# Side-chain swaps in a minibinder against an Imm33 domain protein

The target was an immunity protein Imm33 domain-containing protein from Priestia megaterium. Its site combined largely hydrophobic strands with acidic loops and short helical segments.

Target sequence: MDYYFNTLVTVSNDILERNEFNFLLKDKPNEPNDSGWVIFSGYEEDEFTSHPDNFQVVALGVVLNVDDSILAFINESPLCAYERNEFGKFDRIHDYDWETYLSE

Starting binder sequence: KKRRPAENVRLTKRLLLAYNNVLQKFQEAVDNGDEEEAEKVIEDFEKEVEKVKDEEEKKIMKKYLVELKAQFEEVKEEKKAQ

Here is the predicted structure of the unmutated complex.
């Protein structure tokens, strides 16, 4: 339990309203205890995601309370991204546009 | 309708995690009753904000600094009310 409450993730606030997430990406850790994960409901509009106030940093345990199936790949090395498929399972995205993402 | 994340997420992640680290240090000092350390945390953060070159990034960090200073004033006012 302490590991899950000492490991930090960045989440869209829309996850907390919906109690649901459908997309996550892992970038290099920025700070101590940062997992590198950024997690989204999948329903955010572009304007929503352009405002830092719409995100927060939480312990991994908060996300696992919503859906713990991500434990299967949570320790994967960056860069990687996962999207929930039509059957409700997370699949690795092999064609994610990392070039655009990294140009920020 | 599901969609993949939009732009600007990298900057958001970096700034939020940096501020979360400052908040944890500040809260630890407050929990220990160490006002001198809490003030030092704020001073150190202010120095980091002044080093920032990018104006958009600096604006966001200045907002965080204002919020942190406001929390410190609340802590001091609560102590006086005891």
């Amino acid at each position: 339990m302490d590991y899950y409450f000492n490991t930090l993730v960045t989440v869209s606030n829309d996850i907390l309203e919906r109690n649901e997430f459908n997309f996550l990406l892992k970038d290099k850790p920025n700070e101590p205890n940062d997992s590198g994960w950024v997690i989204f409901s999948g329903y955010e509009e572009d304007e929503f995601t352009s405002h830092p106030d719409n995100f927060q940093v939480v312990a991994l345990g908060v996300v696992l309370n919503v859906d713990d199936s991500i434990l299967a790949f949570i320790n994967e090395s960056p860069l990687c991204a996962y999207e929930r498929n039509e059957f409700g399972k997370f699949d690795r995205i092999h064609d994610y546009d990392w070039e655009t993402y990294l140009s920020e | 309708k599901k969609r993949r994340p939009a732009e600007n997420v990298r900057l958001t992640k970096r700034l939020l995690l940096a501020y979360n680290n400052v908040l944890q240090k500040f809260q630890e000092a407050v929990d220990n009753g160490d006002e001198e350390e809490a003030e030092k945390v704020i001073e150190d953060f202010e120095k980091e904000v002044e080093k920032v070159k990018d104006e958009e990034e600096k604006k966001i960090m200045k907002k965080y600094l204002v919020e942190l200073k406001a929390q410190f004033e609340e802590v001091k006012e609560e102590k006086k009310a005891q």

The 82-residue binder engaged this site through its N-terminal loop, helix 1 and part of helix 3. All structures and binding outcomes described here were computed, not measured. Each variant was made from, and compared with, the best design so far, termed the reference.

## The N-terminal loop and helix 1

R4T and A6H changed the binder loop, where R4 had touched target F23 and I93 and formed salt bridges with E83 and D95, and A6 had met target D46 and T49. Predicted affinity held steady. The binder shifted, bringing T4 to target E104 and H6 to target Y101, which possibly offset the losses.

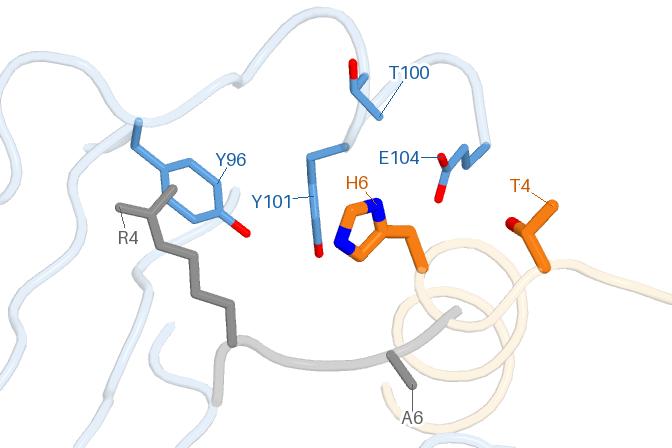
R4T and A6H near target Y96, T100, Y101 and E104 (blue), with old side chains gray, new ones orange and the old binder overlaid on the new pose. The close-ups each come from a single predicted structure, whose polar contacts are dashed; the text follows the consensus of the predictions, so the two can differ.

R10K replaced a helix 1 arginine that had paired with target D27, contacted Y101, L102 and E104, and hydrogen-bonded to the L102 backbone. The variant ranked worse and could not be placed reliably. Lysine kept the charge, suggesting that arginine's reach and branched hydrogen-bonding group mattered.

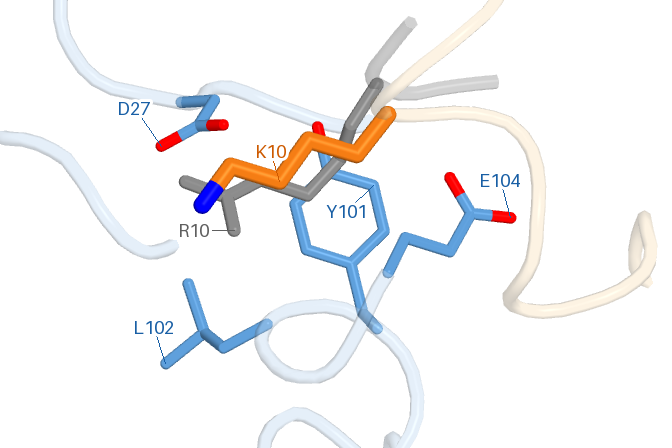
R10K with target D27, Y101, L102 and E104.

K1S altered a terminus that had grazed target G42 and Y43, and N20H a helix 1 residue resting against target V57. Predicted affinity rose sharply, and the variant became the reference. Binder S1 made no stable contact, whereas H20 reached target L8 as well as V57. The ring plausibly covered this hydrophobic patch better, although neither swap was tested alone.

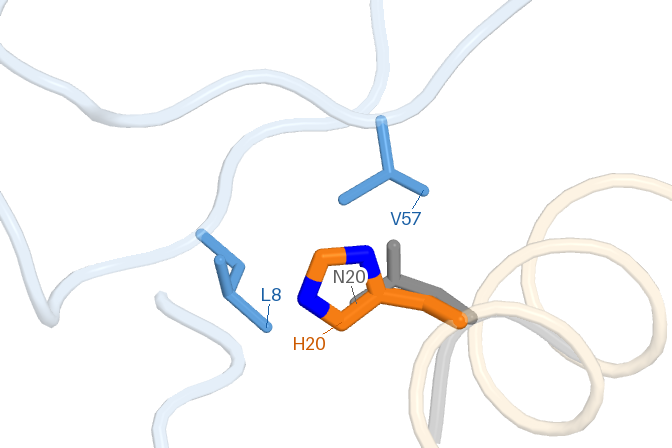
N20H with target L8 and V57.

P5L and E7R replaced loop residues that had touched target Y96 and Y101, and target E104, respectively. The ranking was essentially unchanged. Leucine met target D46, and arginine formed salt bridges with target D46 and E104, perhaps compensating for the lost aromatic contacts.

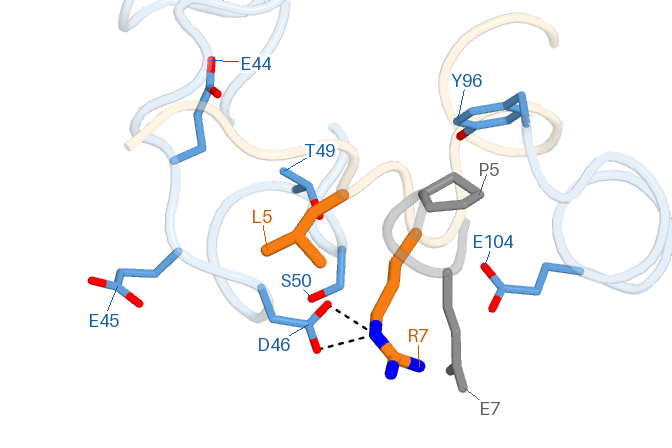
P5L and E7R with target D46, T49, S50, Y96 and E104.

N8Q lengthened a loop residue hydrogen-bonded to the target S50 backbone, while Y64L removed a helix 3 ring that had skimmed target P52. The pair was predicted to bind far more weakly. Binder Q8 bonded through its backbone to target E104 instead, and L64 had no lasting contact. These modest changes did not explain so large a loss.

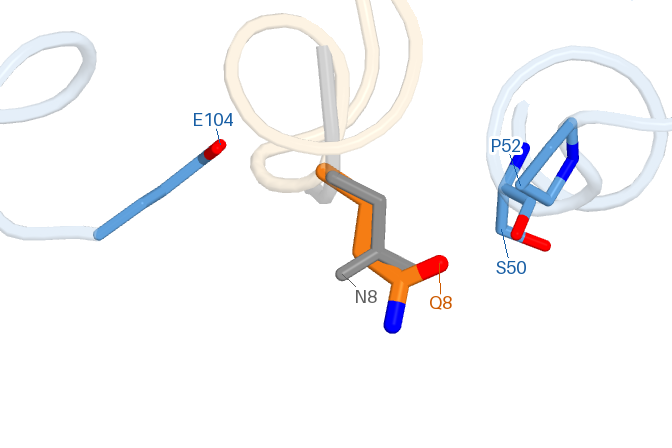
N8Q with target S50, P52 and E104.

N21V changed a helix 1 residue in marginal contact with target E31. It outperformed the reference in silico and was carried forward. Valine settled against target E31, probably offering a better nonpolar surface for the aliphatic part of that side chain.

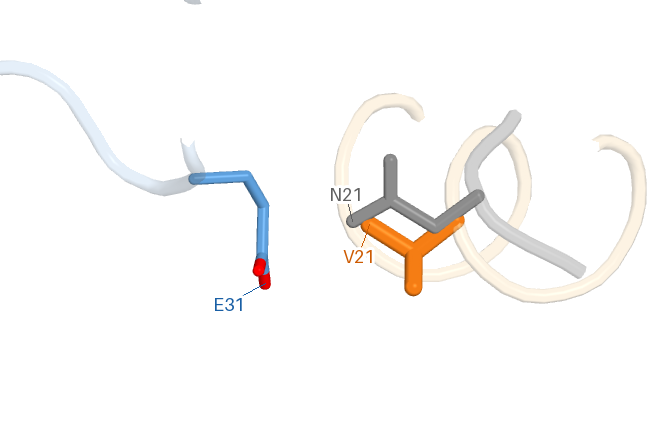
N21V with target E31.

## The loop and the helix 1 face over the target strands

A6M and R14F altered peripheral residues: the loop alanine had brushed target T49 and E104, and the helical arginine target N30. Predicted affinity fell steeply. Methionine lay against target Y96, D97, T100 and Y101, phenylalanine stayed peripheral, and binder R3 lost its salt bridge to target E83. Loop rearrangement or reduced positive charge may have outweighed the added packing.

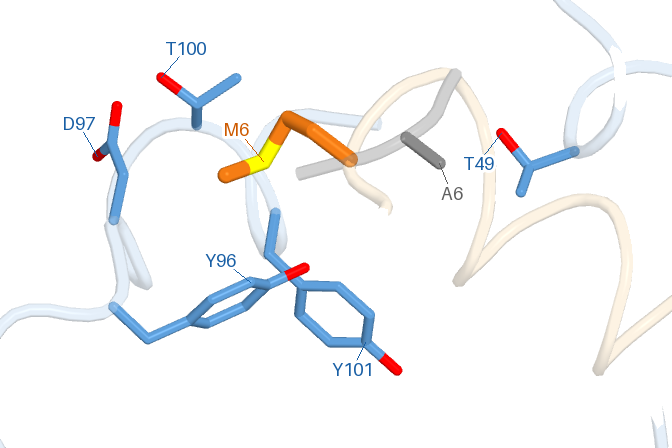
A6M with target T49, Y96, D97, T100 and Y101.

R3Y removed an arginine that had paired with target E83 and contacted I93, D95 and D97, while P5A removed a proline lying against target Y96, T100 and Y101. The variant ranked level with the reference. Tyrosine met target F23, G42 and E83, and alanine touched target Y101 and made a backbone hydrogen bond to Y96, apparently an even exchange.

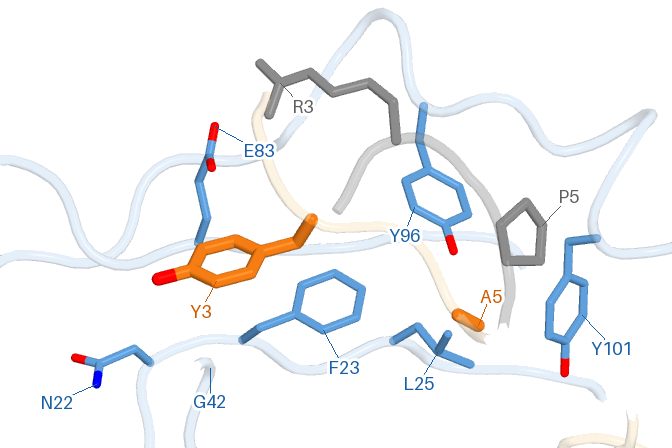
R3Y and P5A with target F23, G42, E83, Y96 and Y101, the old binder overlaid on the new pose.

N8E and R10V were combined where the asparagine had hydrogen-bonded to target S50 and E104, and the arginine had engaged target D27, Y101 and L102. This variant ranked far worse. Glutamate made only glancing contacts, and valine retained just target Y101. The result fitted a need for binder R10, although adding an acid near an acidic surface could also have contributed.

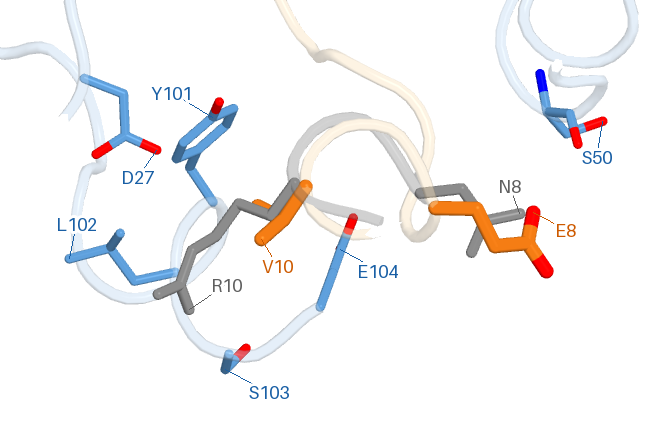
N8E and R10V with target D27, S50, Y101, L102 and E104.

A6G deleted a loop methyl group from a residue only loosely touching target T49 and E104. Predicted binding stayed about the same. The pose shifted, glycine made faint contacts, and binder K2 replaced R3 as the partner of target E83, suggesting an adaptable loop.

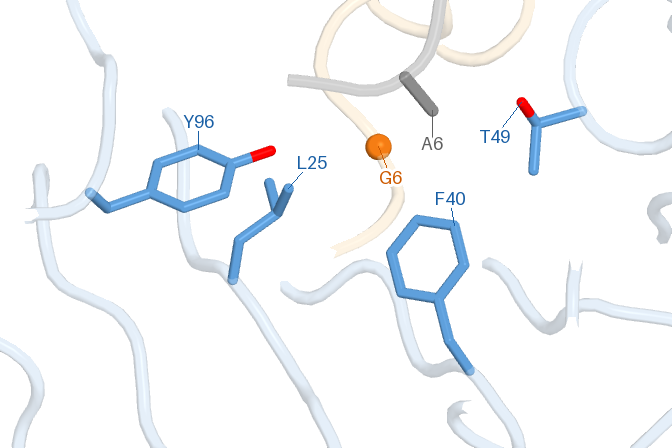
A6G with target L25, F40, T49 and Y96.

E7N changed a loop residue at the fringe of target T49, S50 and E104, and L16P a helix 1 leucine seated on target F55 and Q56. The pair underperformed heavily in silico, and no reliable pose emerged. Proline lacks a backbone amide hydrogen and probably disrupted the helix, though its effect was not isolated.

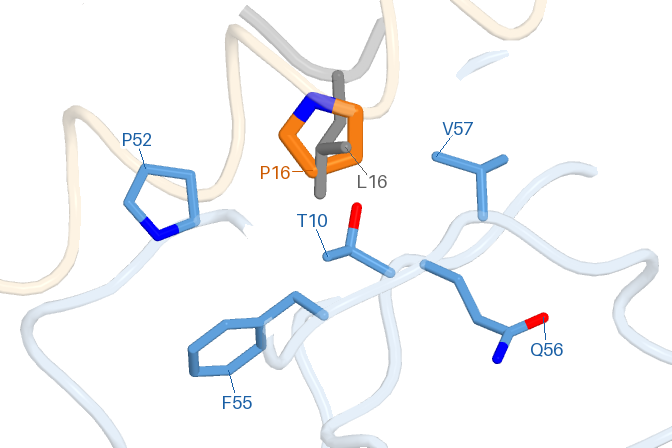
L16P with target P52, F55, Q56 and V57.

N8G removed the asparagine bonded to target S50 and E104, while V9L enlarged a residue touching target V38, F40 and Y101. Predicted affinity showed no clear change. In a shifted pose, leucine also reached target L25, T49 and F55, which may have balanced the hydrogen bonds lost at binder positions 8 and 10.

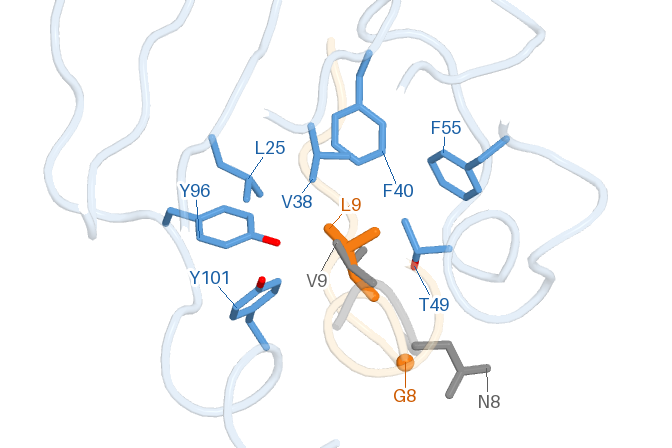
N8G and V9L with target L25, V38, F40, T49, F55 and Y101.

## The target P52–F55 patch and the acidic rim

E7R reversed a loop charge lying loosely near target T49, S50 and E104, and T12I replaced a helix 1 threonine against target P52 and F55. The variant was predicted to bind more tightly and became the reference. Isoleucine kept both partners, arginine met target T100, and binder R4 gained salt bridges to target E83 and D95. Better hydrophobic matching and a more favorable loop charge were both plausible, though E7R had brought no gain alongside P5L.

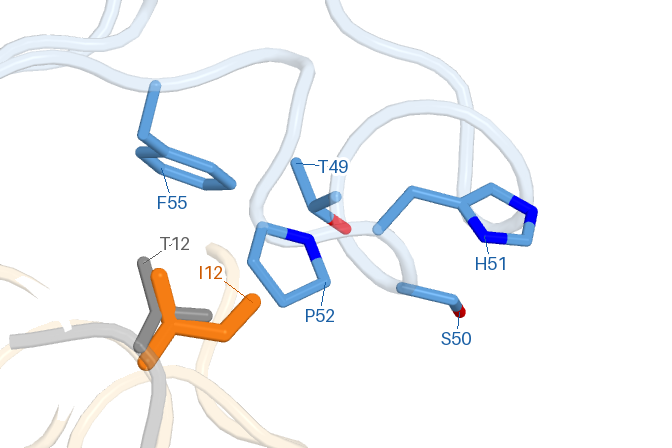
T12I with target H51, P52 and F55.

K2P replaced a loop lysine without a stable partner, and R14E an arginine that had grazed target N30. Predicted affinity fell. Proline reached target N22, G42 and Y43 and glutamate stayed peripheral, but binder R4 lost its bridge to target D95. Both swaps reduced positive charge, a likely disadvantage against this acidic target.

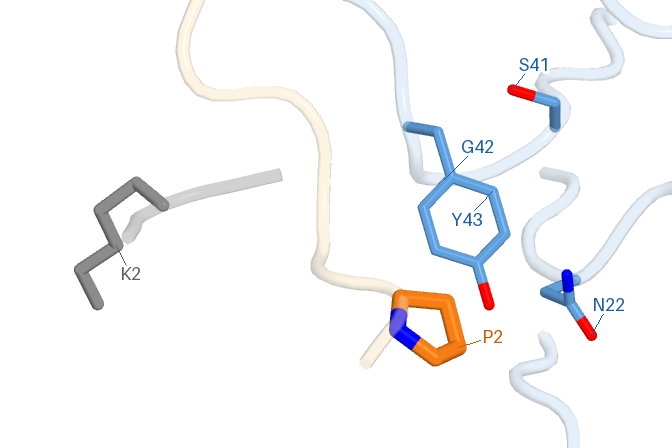
K2P with target N22, G42 and Y43, the old binder overlaid on the new pose.

A6G was tested again, with the alanine now nestled against target Y96, T100 and Y101. Here it ranked worse. Glycine exchanged that packing for a backbone hydrogen bond to target T49. The methyl group apparently mattered once the loop had seated it, consistent with the earlier neutral result.

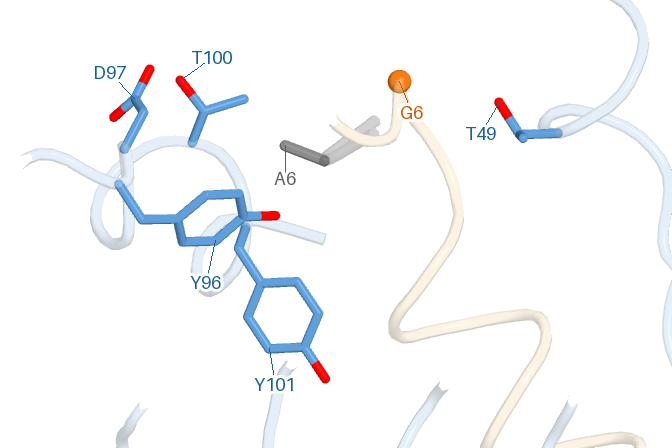
A6G with target T49, Y96, T100 and Y101.

Q24M altered a helix 1 residue with no persistent target contact. The variant performed comparably in silico. Methionine also found no partner, presumably because the position lay beyond the interface.

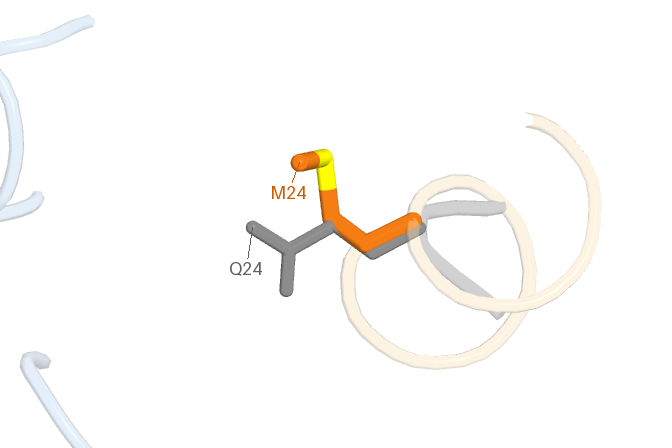
Q24M, with no target residue near enough to draw.

R4D replaced the arginine that had bridged target E83 and D95 and lain against F23, I93 and Y96, while K63R changed the helix 3 partner of target D53. The pair was predicted to bind more weakly. Binder R63 preserved its salt bridge, whereas D4 lost the arginine's contacts and approached the like-charged target D46. Repulsion could explain the contrast with the tolerated R4T variant, although backgrounds and accompanying swaps differed.

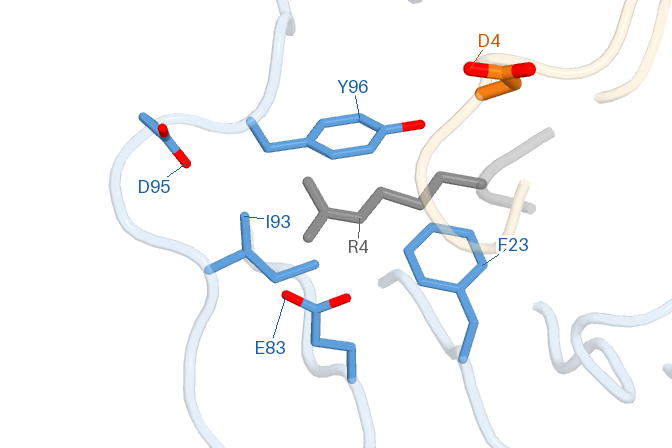
R4D with target F23, E83, I93, D95 and Y96.

R7P and I60V changed a loop residue touching target T100 and a helix 3 residue touching target P52. The variant underperformed in silico. Valine kept its partner, but proline made only light contacts, and binder R4 lost target F23, E83 and I93. Proline may have constrained the loop unfavorably, though a cost from the smaller valine was not excluded.

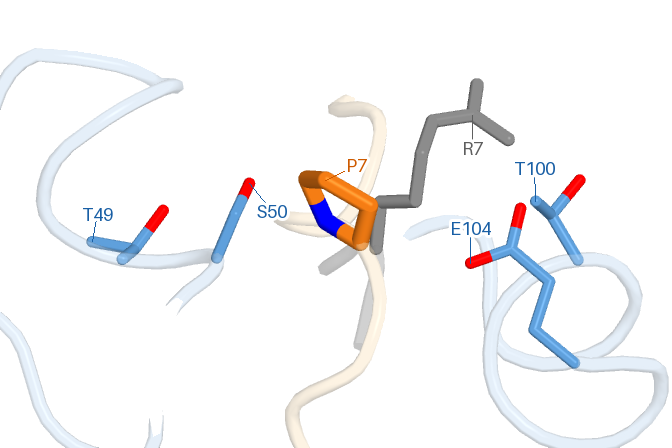
R7P with target T49, S50, T100 and E104.

## The interface as a whole

The best design carried K1S, E7R, T12I, N20H and N21V. It ranked far better than the start, and its interface was predicted with confidence.

Final binder sequence: SKRRPARNVRLIKRLLLAYHVVLQKFQEAVDNGDEEEAEKVIEDFEKEVEKVKDEEEKKIMKKYLVELKAQFEEVKEEKKAQ

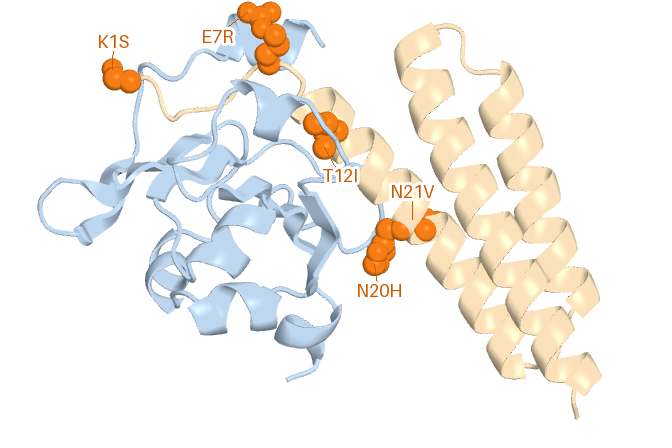
The final complex, with the target pale blue, the binder pale orange and side chains differing from the start as orange spheres.

The predictions favored an intact helix 1 with nonpolar or ring-bearing side chains: binder V9 on target V38, F40 and Y101, binder I12 and L16 at the target P52–F55 patch, binder H20 on target L8 and V57, and binder V21 against target E31. Among the retained swaps, only N21V was tested alone.

They also favored basic residues facing the acidic rim, notably arginine at binder position 10 for target D27 and, in the final loop arrangement, at position 4 for target E83 and D95, with alanine at position 6 against target Y96 and Y101. Binder K13 and K63 paired with target D34 and D53, and binder L17 and I60 added packing, although their separate contributions were not established. The predictions argued against replacing binder R10, adding acidic residues, or placing proline within helix 1, and extra loop contacts alone did not reliably raise predicted affinity.